User: How can a binder grip a small hydrophobic patch bordered by acidic side chains, which are costly to bury without a partner? The target is a carrier domain-containing protein from Pseudomonas, and the binder is a 93-residue minibinder.

Target: MNDIILRLIEEAMEADENTLSLGQPLDWDSVAVITFMALVDERLNKAVSADRLNKCETVDEVVELIAA

Starting binder: NNESGLTEEEQAREELRKAIRRTEIIIRLLEFLQKNPEPREGGMKDVKKLIQRLPSKHNHIVRELKKEAPKLKNVDEAYEVLKKTLKRLRKQQ

The two are predicted to dock like this:
Amino acid sequence: MNDIILRLIEEAMEADENTLSLGQPLDWDSVAVITFMALVDERLNKAVSADRLNKCETVDEVVELIAA
Amino acid sequence: NNESGLTEEEQAREELRKAIRRTEIIIRLLEFLQKNPEPREGGMKDVKKLIQRLPSKHNHIVRELKKEAPKLKNVDEAYEVLKKTLKRLRKQQ
Repeated sequence: MNDIILRLIEEAMEADENTLSLGQPLDWDSVAVITFMALVDERLNKAVSADRLNKCETVDEVVELIAA
Repeated sequence: NNESGLTEEEQAREELRKAIRRTEIIIRLLEFLQKNPEPREGGMKDVKKLIQRLPSKHNHIVRELKKEAPKLKNVDEAYEVLKKTLKRLRKQQ
């Protein structure tokens, strides 16, 4: 689960595979956020709030938000 | 992403691979927007930004798409155009 979520973050940010780490500061824009929401909906069948995603400061915070 | 260690042909192949993958992701965003039109105003602006970010240095198909992208009016039109683009890119592979 955490590896799947991490890959989705990388895809949404247009980062290469295996370039993000859990403790890393999250520096993404609104385009990446909506793309991530679309990937999570498609891959995991989960609805996630843009407002909650925008409050995440690190990669692991996003992973925890989706995994909860 | 490392262009400096590759030949021109290898750069073009890597660019094509990235363009295909990122076009697939844009199509997933378009499918999401078709199901969830209310999440935000301006979803088409986000789609157009992603199109303009596609790697195009070695690929005329992507350059043609970028030229036409400002004219896209709605999610359904963009979806059809991106599906055709993906087919064209895959034929180059």

Model: The starting design offers both nonpolar and basic groups. Its Leu29, Phe32 and Leu50 cover the target's Val31, Ile34, Met37 and Ala38, while arginines and a lysine pair with the surrounding carboxylates. However plausible, all structures and binding effects here are computed, not measured. Each variant is built on and compared with the best design so far, called the reference.

User: What does R53L do?

Model: Predicted affinity decreases. Arg53, in the binder's second helix, forms salt bridges with target Glu14 and Asp29. Leucine cannot, and the binder adopts another pose in which Leu53 only grazes target Leu39 and Glu42. The charge pairs probably help set the orientation.

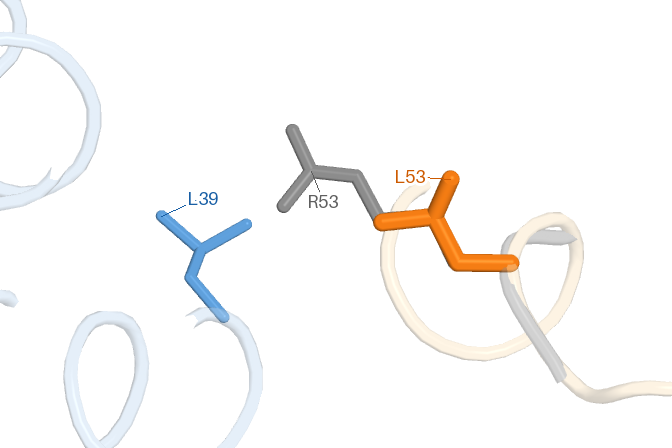
R53L near target Leu39, with the old binder overlaid on the new pose, the old side chain gray, the new one orange and the target blue. These views use one predicted model apiece and draw its polar contacts as dashes; the text follows the consensus of the predictions, so the two can differ.

User: And L33T?

Model: Predicted affinity decreases sharply. Leu33, in the first helix, only brushes target Ile34, yet with threonine no reliable binding arrangement emerges. That contact explains little; perhaps a polar, beta-branched residue unsettles the helix.

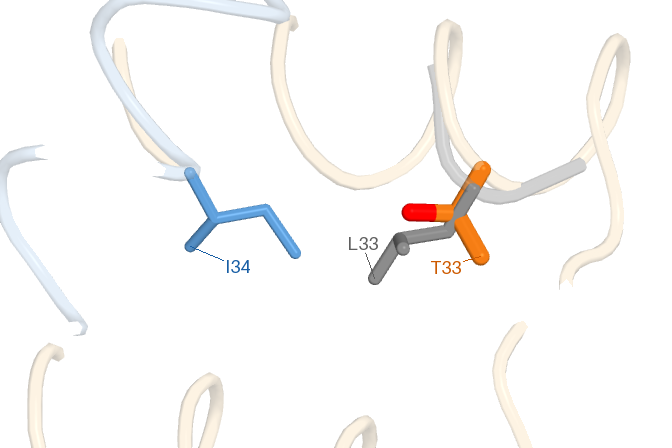
L33T beside target Ile34, overlaid on the reference pose.

User: What about L29G with D46E?

Model: There is a large decrease in predicted affinity. Binder Leu29, in the first helix, rests against target Ile34 and Ala38, and Asp46, in the second, against target Val31 and Ile34. The variant cannot be placed with confidence. Glycine removes a nonpolar side chain and glutamate lengthens an acidic one, so either could be responsible.

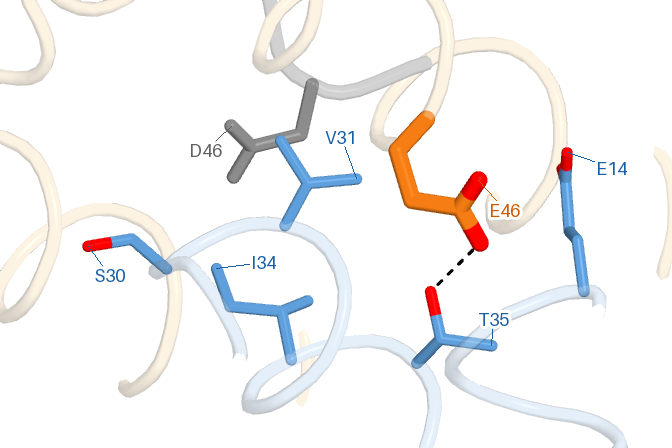
D46E with target Glu14, Ser30, Val31, Ile34 and Thr35.

User: How do L50I and R53H fare together?

Model: Predicted affinity decreases steeply, and the docking becomes uncertain. In the reference's second helix, Leu50 lies against target Val31 and Arg53 pairs with target Glu14 and Asp29. Isoleucine branches differently, and histidine is shorter than arginine and mostly neutral, so both interactions may suffer.

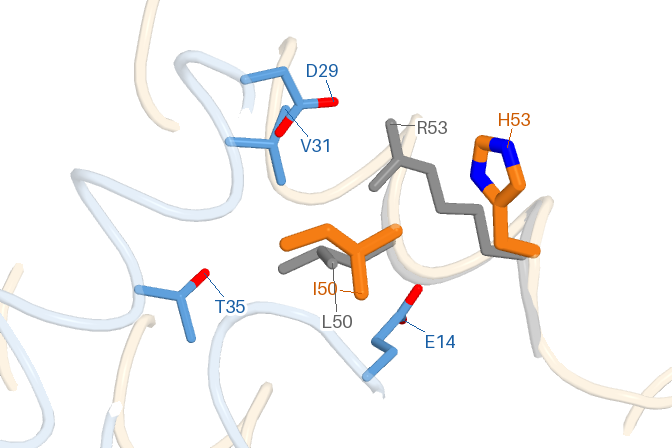
L50I and R53H on the reference pose, with target Glu14, Asp29, Val31 and Thr35.

User: What happens with K35P?

Model: It decreases predicted affinity. Binder Lys35 forms a salt bridge with target Asp41, whereas proline makes no lasting contact and the pose shifts. Besides removing the charge, proline may distort the first helix, since it lacks a backbone hydrogen-bond donor.

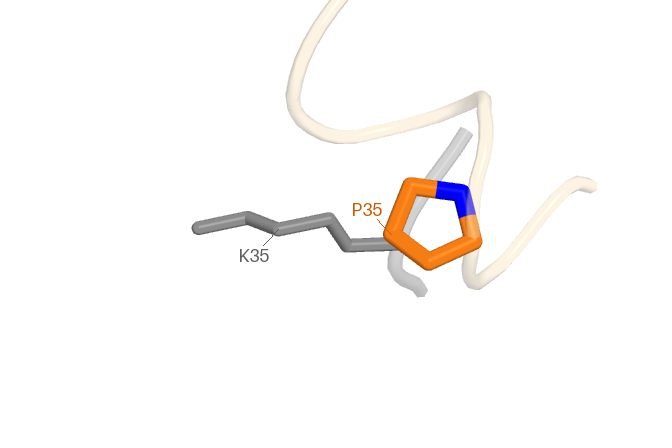
K35P, with the old binder overlaid on the new pose.

User: And L29F?

Model: Predicted affinity decreases greatly. Leucine's fit against target Ile34 and Ala38 gives way to an uncertain complex. Phenylalanine is also hydrophobic, so its rigid bulk is the likelier problem.

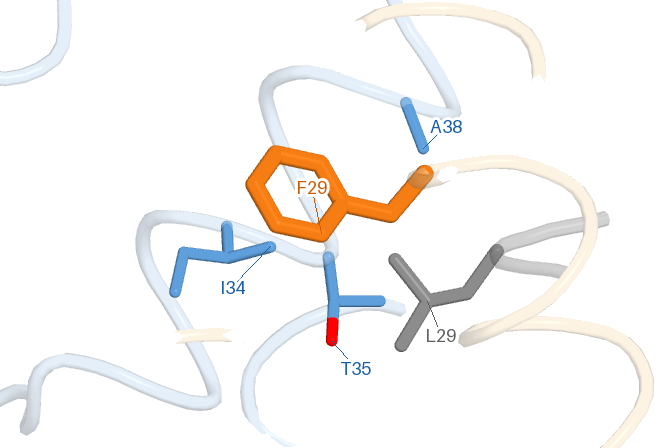
L29F with target Ile34, Thr35 and Ala38.

User: What do L33A and K49M do?

Model: Together they decrease predicted affinity sharply, leaving no dependable pose. In the reference, Leu33 skims target Ile34 and second-helix Lys49 leans on target Val31. Alanine may weaken the binder's own packing, and methionine removes a positive charge near an acidic surface, but the effects cannot be separated.

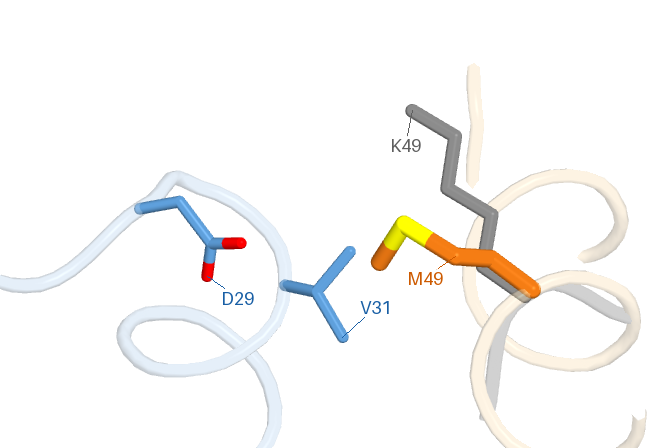
K49M on the reference pose, with target Asp29 and Val31.

User: How about L29M?

Model: Predicted affinity again decreases greatly. Methionine is flexible and close to leucine in volume, yet no settled arrangement replaces the contacts with target Ile34 and Ala38. Taken with the other substitutions here, this suggests that leucine's particular shape matters.

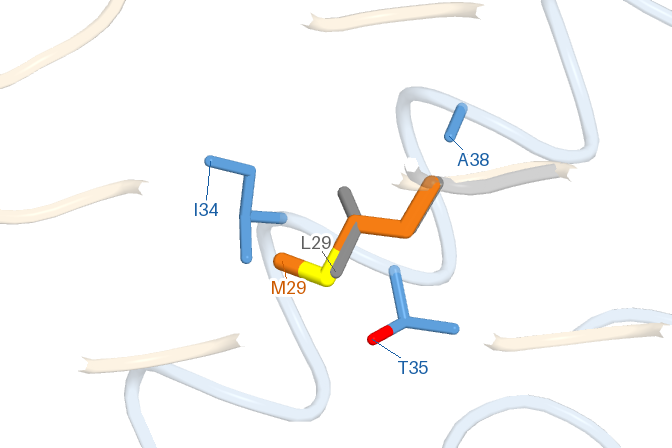
L29M on the reference pose, with target Ile34, Thr35 and Ala38.

User: And K18L combined with L29F?

Model: The result is a large decrease in predicted affinity, with no reliable placement. Binder Lys18, in the first helix, only grazes target Asp16, while Leu29 sits on the hydrophobic patch. L29F alone is already very damaging, so this says little about K18L.

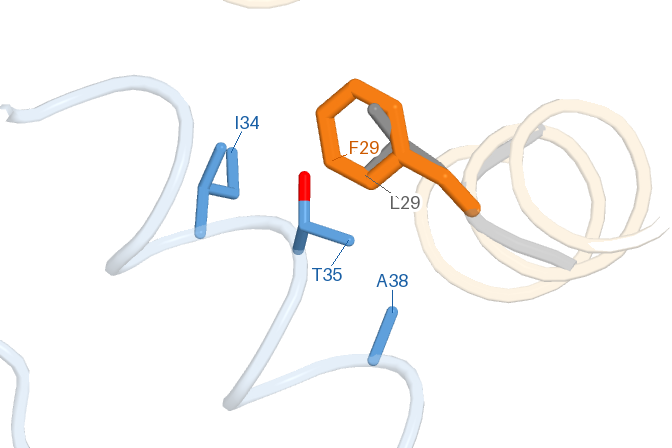
L29F overlaid on the reference pose beside target Ile34, Thr35 and Ala38.

User: What about R22H with F32Y?

Model: Predicted affinity decreases steeply. In the reference's first helix, Arg22 lies against target Glu14, and Phe32 covers target Met37, Ala38 and Asp41. The variant has no well-defined pose. Losing arginine's charge and reach, or adding a hydroxyl to a packed ring, could each contribute.

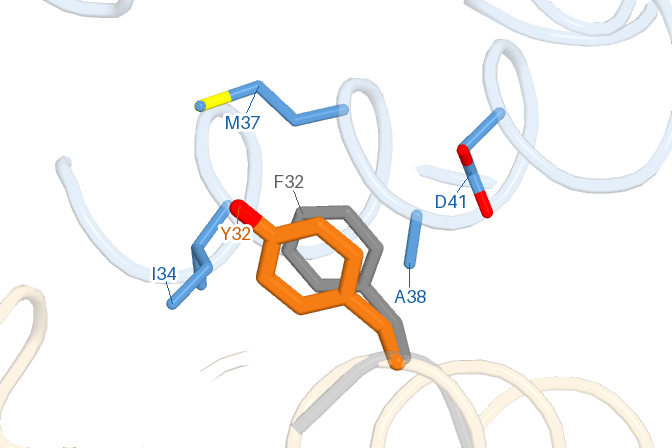
F32Y on the reference pose, with target Ile34, Met37, Ala38 and Asp41.

User: And F32Y with K49L?

Model: Here predicted affinity decreases. Binder Tyr32 keeps target Met37 and Asp41 but trades Ala38 for Ala47, and Leu49 hardly reaches target Val31, where lysine had packed. Binder Ile25 also loses target Glu11, and binder Arg40 loses target Ile34. The interface seems to loosen, through either change or both.

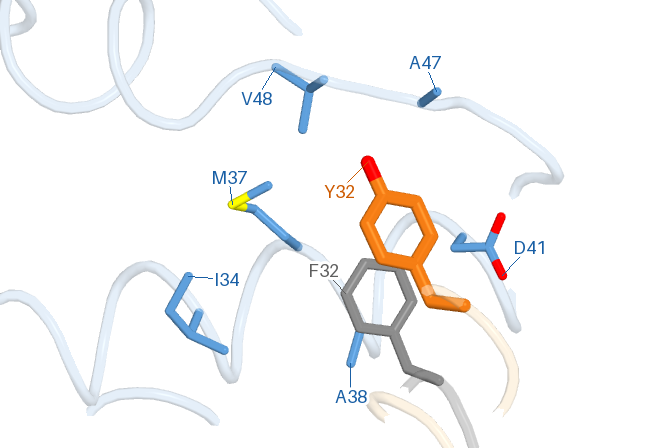
F32Y with target Ile34, Met37, Ala38, Asp41, Ala47 and Val48.

User: What do R21L and P39F give?

Model: A sharp decrease in predicted affinity, and no trustworthy pose. Leucine cannot keep the salt bridge from first-helix Arg21 to target Glu11. Binder Pro39 has no steady target contact, though replacing it might reshape its loop. Neither change is tested alone.

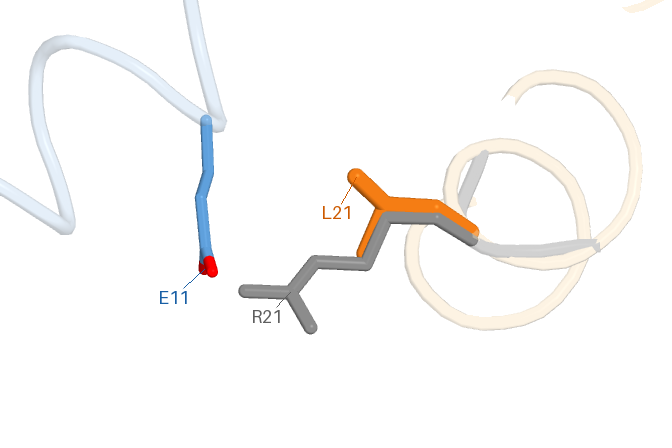
R21L on the reference pose, beside target Glu11.

User: How does E14R in the binder fare?

Model: Predicted affinity increases, and this variant becomes the reference. Neither glutamate nor arginine at this first-helix position touches the target consistently, so contacts do not explain the gain. Reversing the charge may improve long-range attraction to the acidic target.

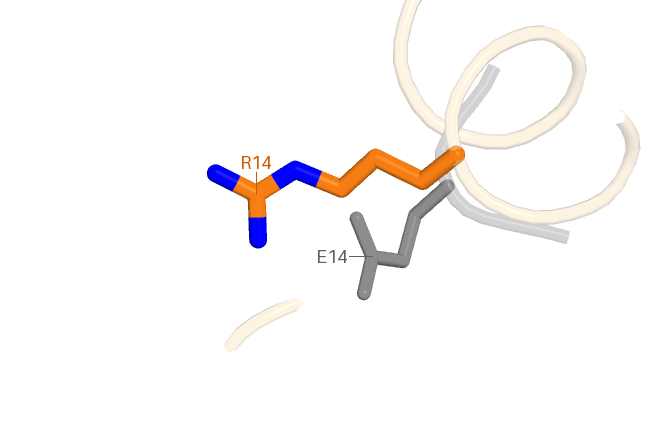
Close-up of E14R in the binder.

User: What about P39Y with L50K?

Model: The pair increases predicted affinity, and both join E14R in the reference. Binder Pro39 only brushed target Ile34 in the previous reference, whereas Tyr39 settles on Ile34 and Met37. Binder Lys50 keeps leucine's contact with target Val31 and takes over Arg53's salt bridge to target Glu14. Binder Phe32 also gains target Ile34, and binder Asp46 hydrogen-bonds to target Ser30. Lysine's nonpolar stem and charged tip plausibly suit the patch's edge, though the ring may matter as much.

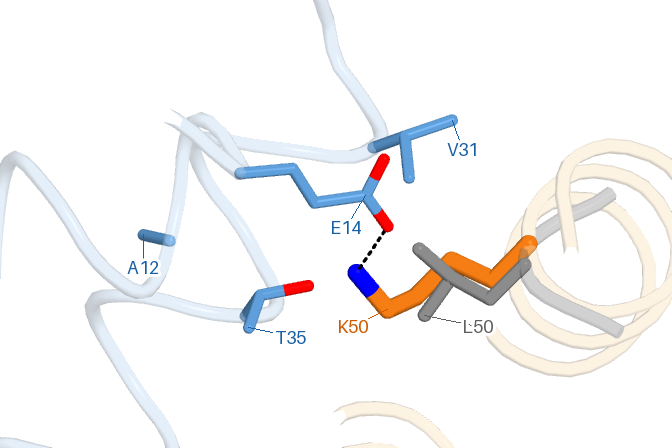
L50K with target Ala12, Glu14, Val31 and Thr35.

User: And R28A with G43M?

Model: Predicted affinity increases, so both are carried forward. First-helix Arg28 gives up its packing and salt bridge with target Glu42, leaving alanine in light contact with target Ala38, Leu39 and Glu42. Second-helix Met43 reaches target Ile34, which glycine did not.

Elsewhere, binder Ile25 packs against target Glu11, Arg53 pairs again with target Glu14, and binder Glu31 comes near the like-charged target Glu42. Binder Arg22, Leu29 and Asp46 lose target Glu14, Ala38 and Ser30, respectively. Added nonpolar coverage or a steadier helix may outweigh these losses, but neither change can be credited alone.

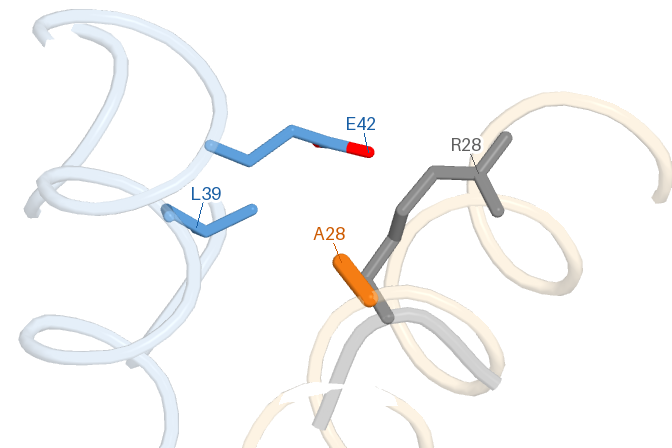
R28A with target Leu39 and Glu42.

User: What happens with K50Y and R53I?

Model: Predicted affinity decreases greatly. Binder Lys50 and Arg53 both form salt bridges with target Glu14. Tyr50 instead rests on target Val31, and Ile53 scarcely reaches that glutamate. Binder Arg22 gains contact with it and a hydrogen bond to target Glu11's backbone, while Leu29 loses target Ile34. Stripping the carboxylate of both partners is the likely cost.

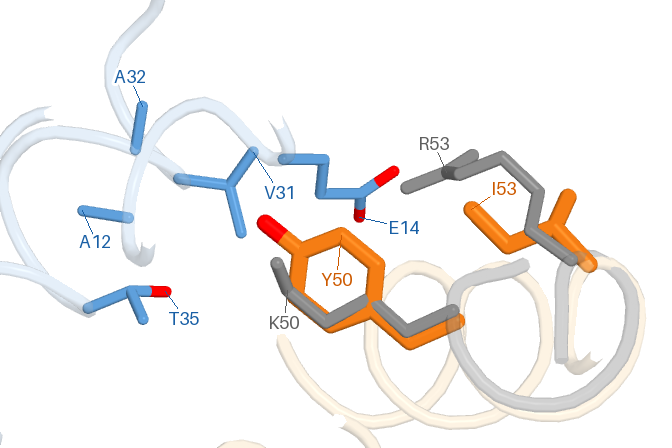
K50Y and R53I with target Ala12, Glu14, Val31, Ala32 and Thr35.

User: And E31Y?

Model: Predicted affinity is essentially unchanged, so the reference stays. First-helix Glu31 sits near target Glu42, while tyrosine finds no steady partner; binder Met43 gains contact with target Val31. The apparent repulsion may cost little, perhaps because water screens it.

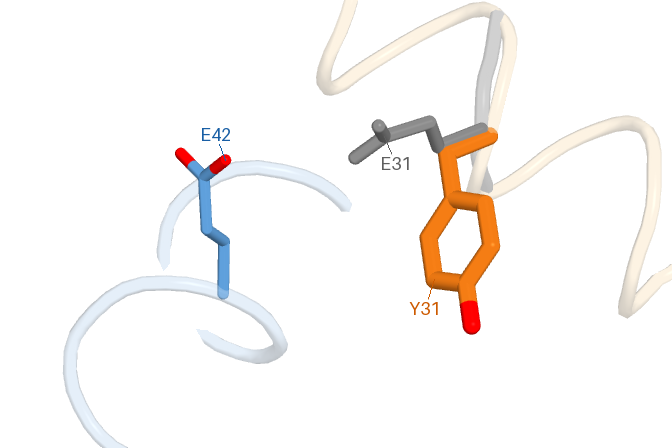
E31Y with target Glu42.

User: Which design is best overall, and what does this target want?

Model: The best carries E14R, R28A, P39Y, G43M and L50K, with a confidently modelled interface and a large increase in predicted affinity over the start.

Best binder: NNESGLTEEEQARRELRKAIRRTEIIIALLEFLQKNPEYREGMMKDVKKKIQRLPSKHNHIVRELKKEAPKLKNVDEAYEVLKKTLKRLRKQQ

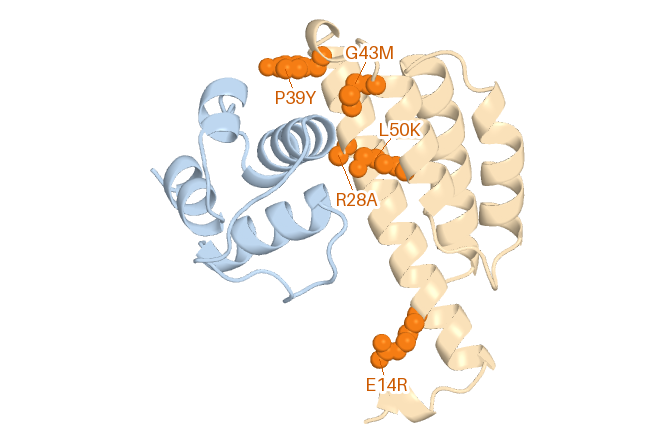
The final complex, with the target pale blue, the binder pale orange and side chains that differ from the start as orange spheres.

The predictions favor broad nonpolar coverage of target Ile34, Met37 and Ala38, supplied by binder Leu29, Phe32, Tyr39 and Met43. Alongside them, binder Ile25 meets target Glu11 and Leu39, and binder Asp46 meets target Val31. At the rim they favor long, positive side chains: Lys35 for target Asp41, and Lys50 and Arg53 for target Glu14. Arginine at binder position 14 is favored even without direct contact.

They disfavor reshaping the binder's Leu29, shrinking Leu33, placing proline at position 35, or removing the positive partners of target Glu14. Tyrosine at binder position 32 is doubtful, though it appears only in paired changes. Not every charge interaction looks essential: near target Glu42, the best design does without a salt bridge and tolerates a like charge.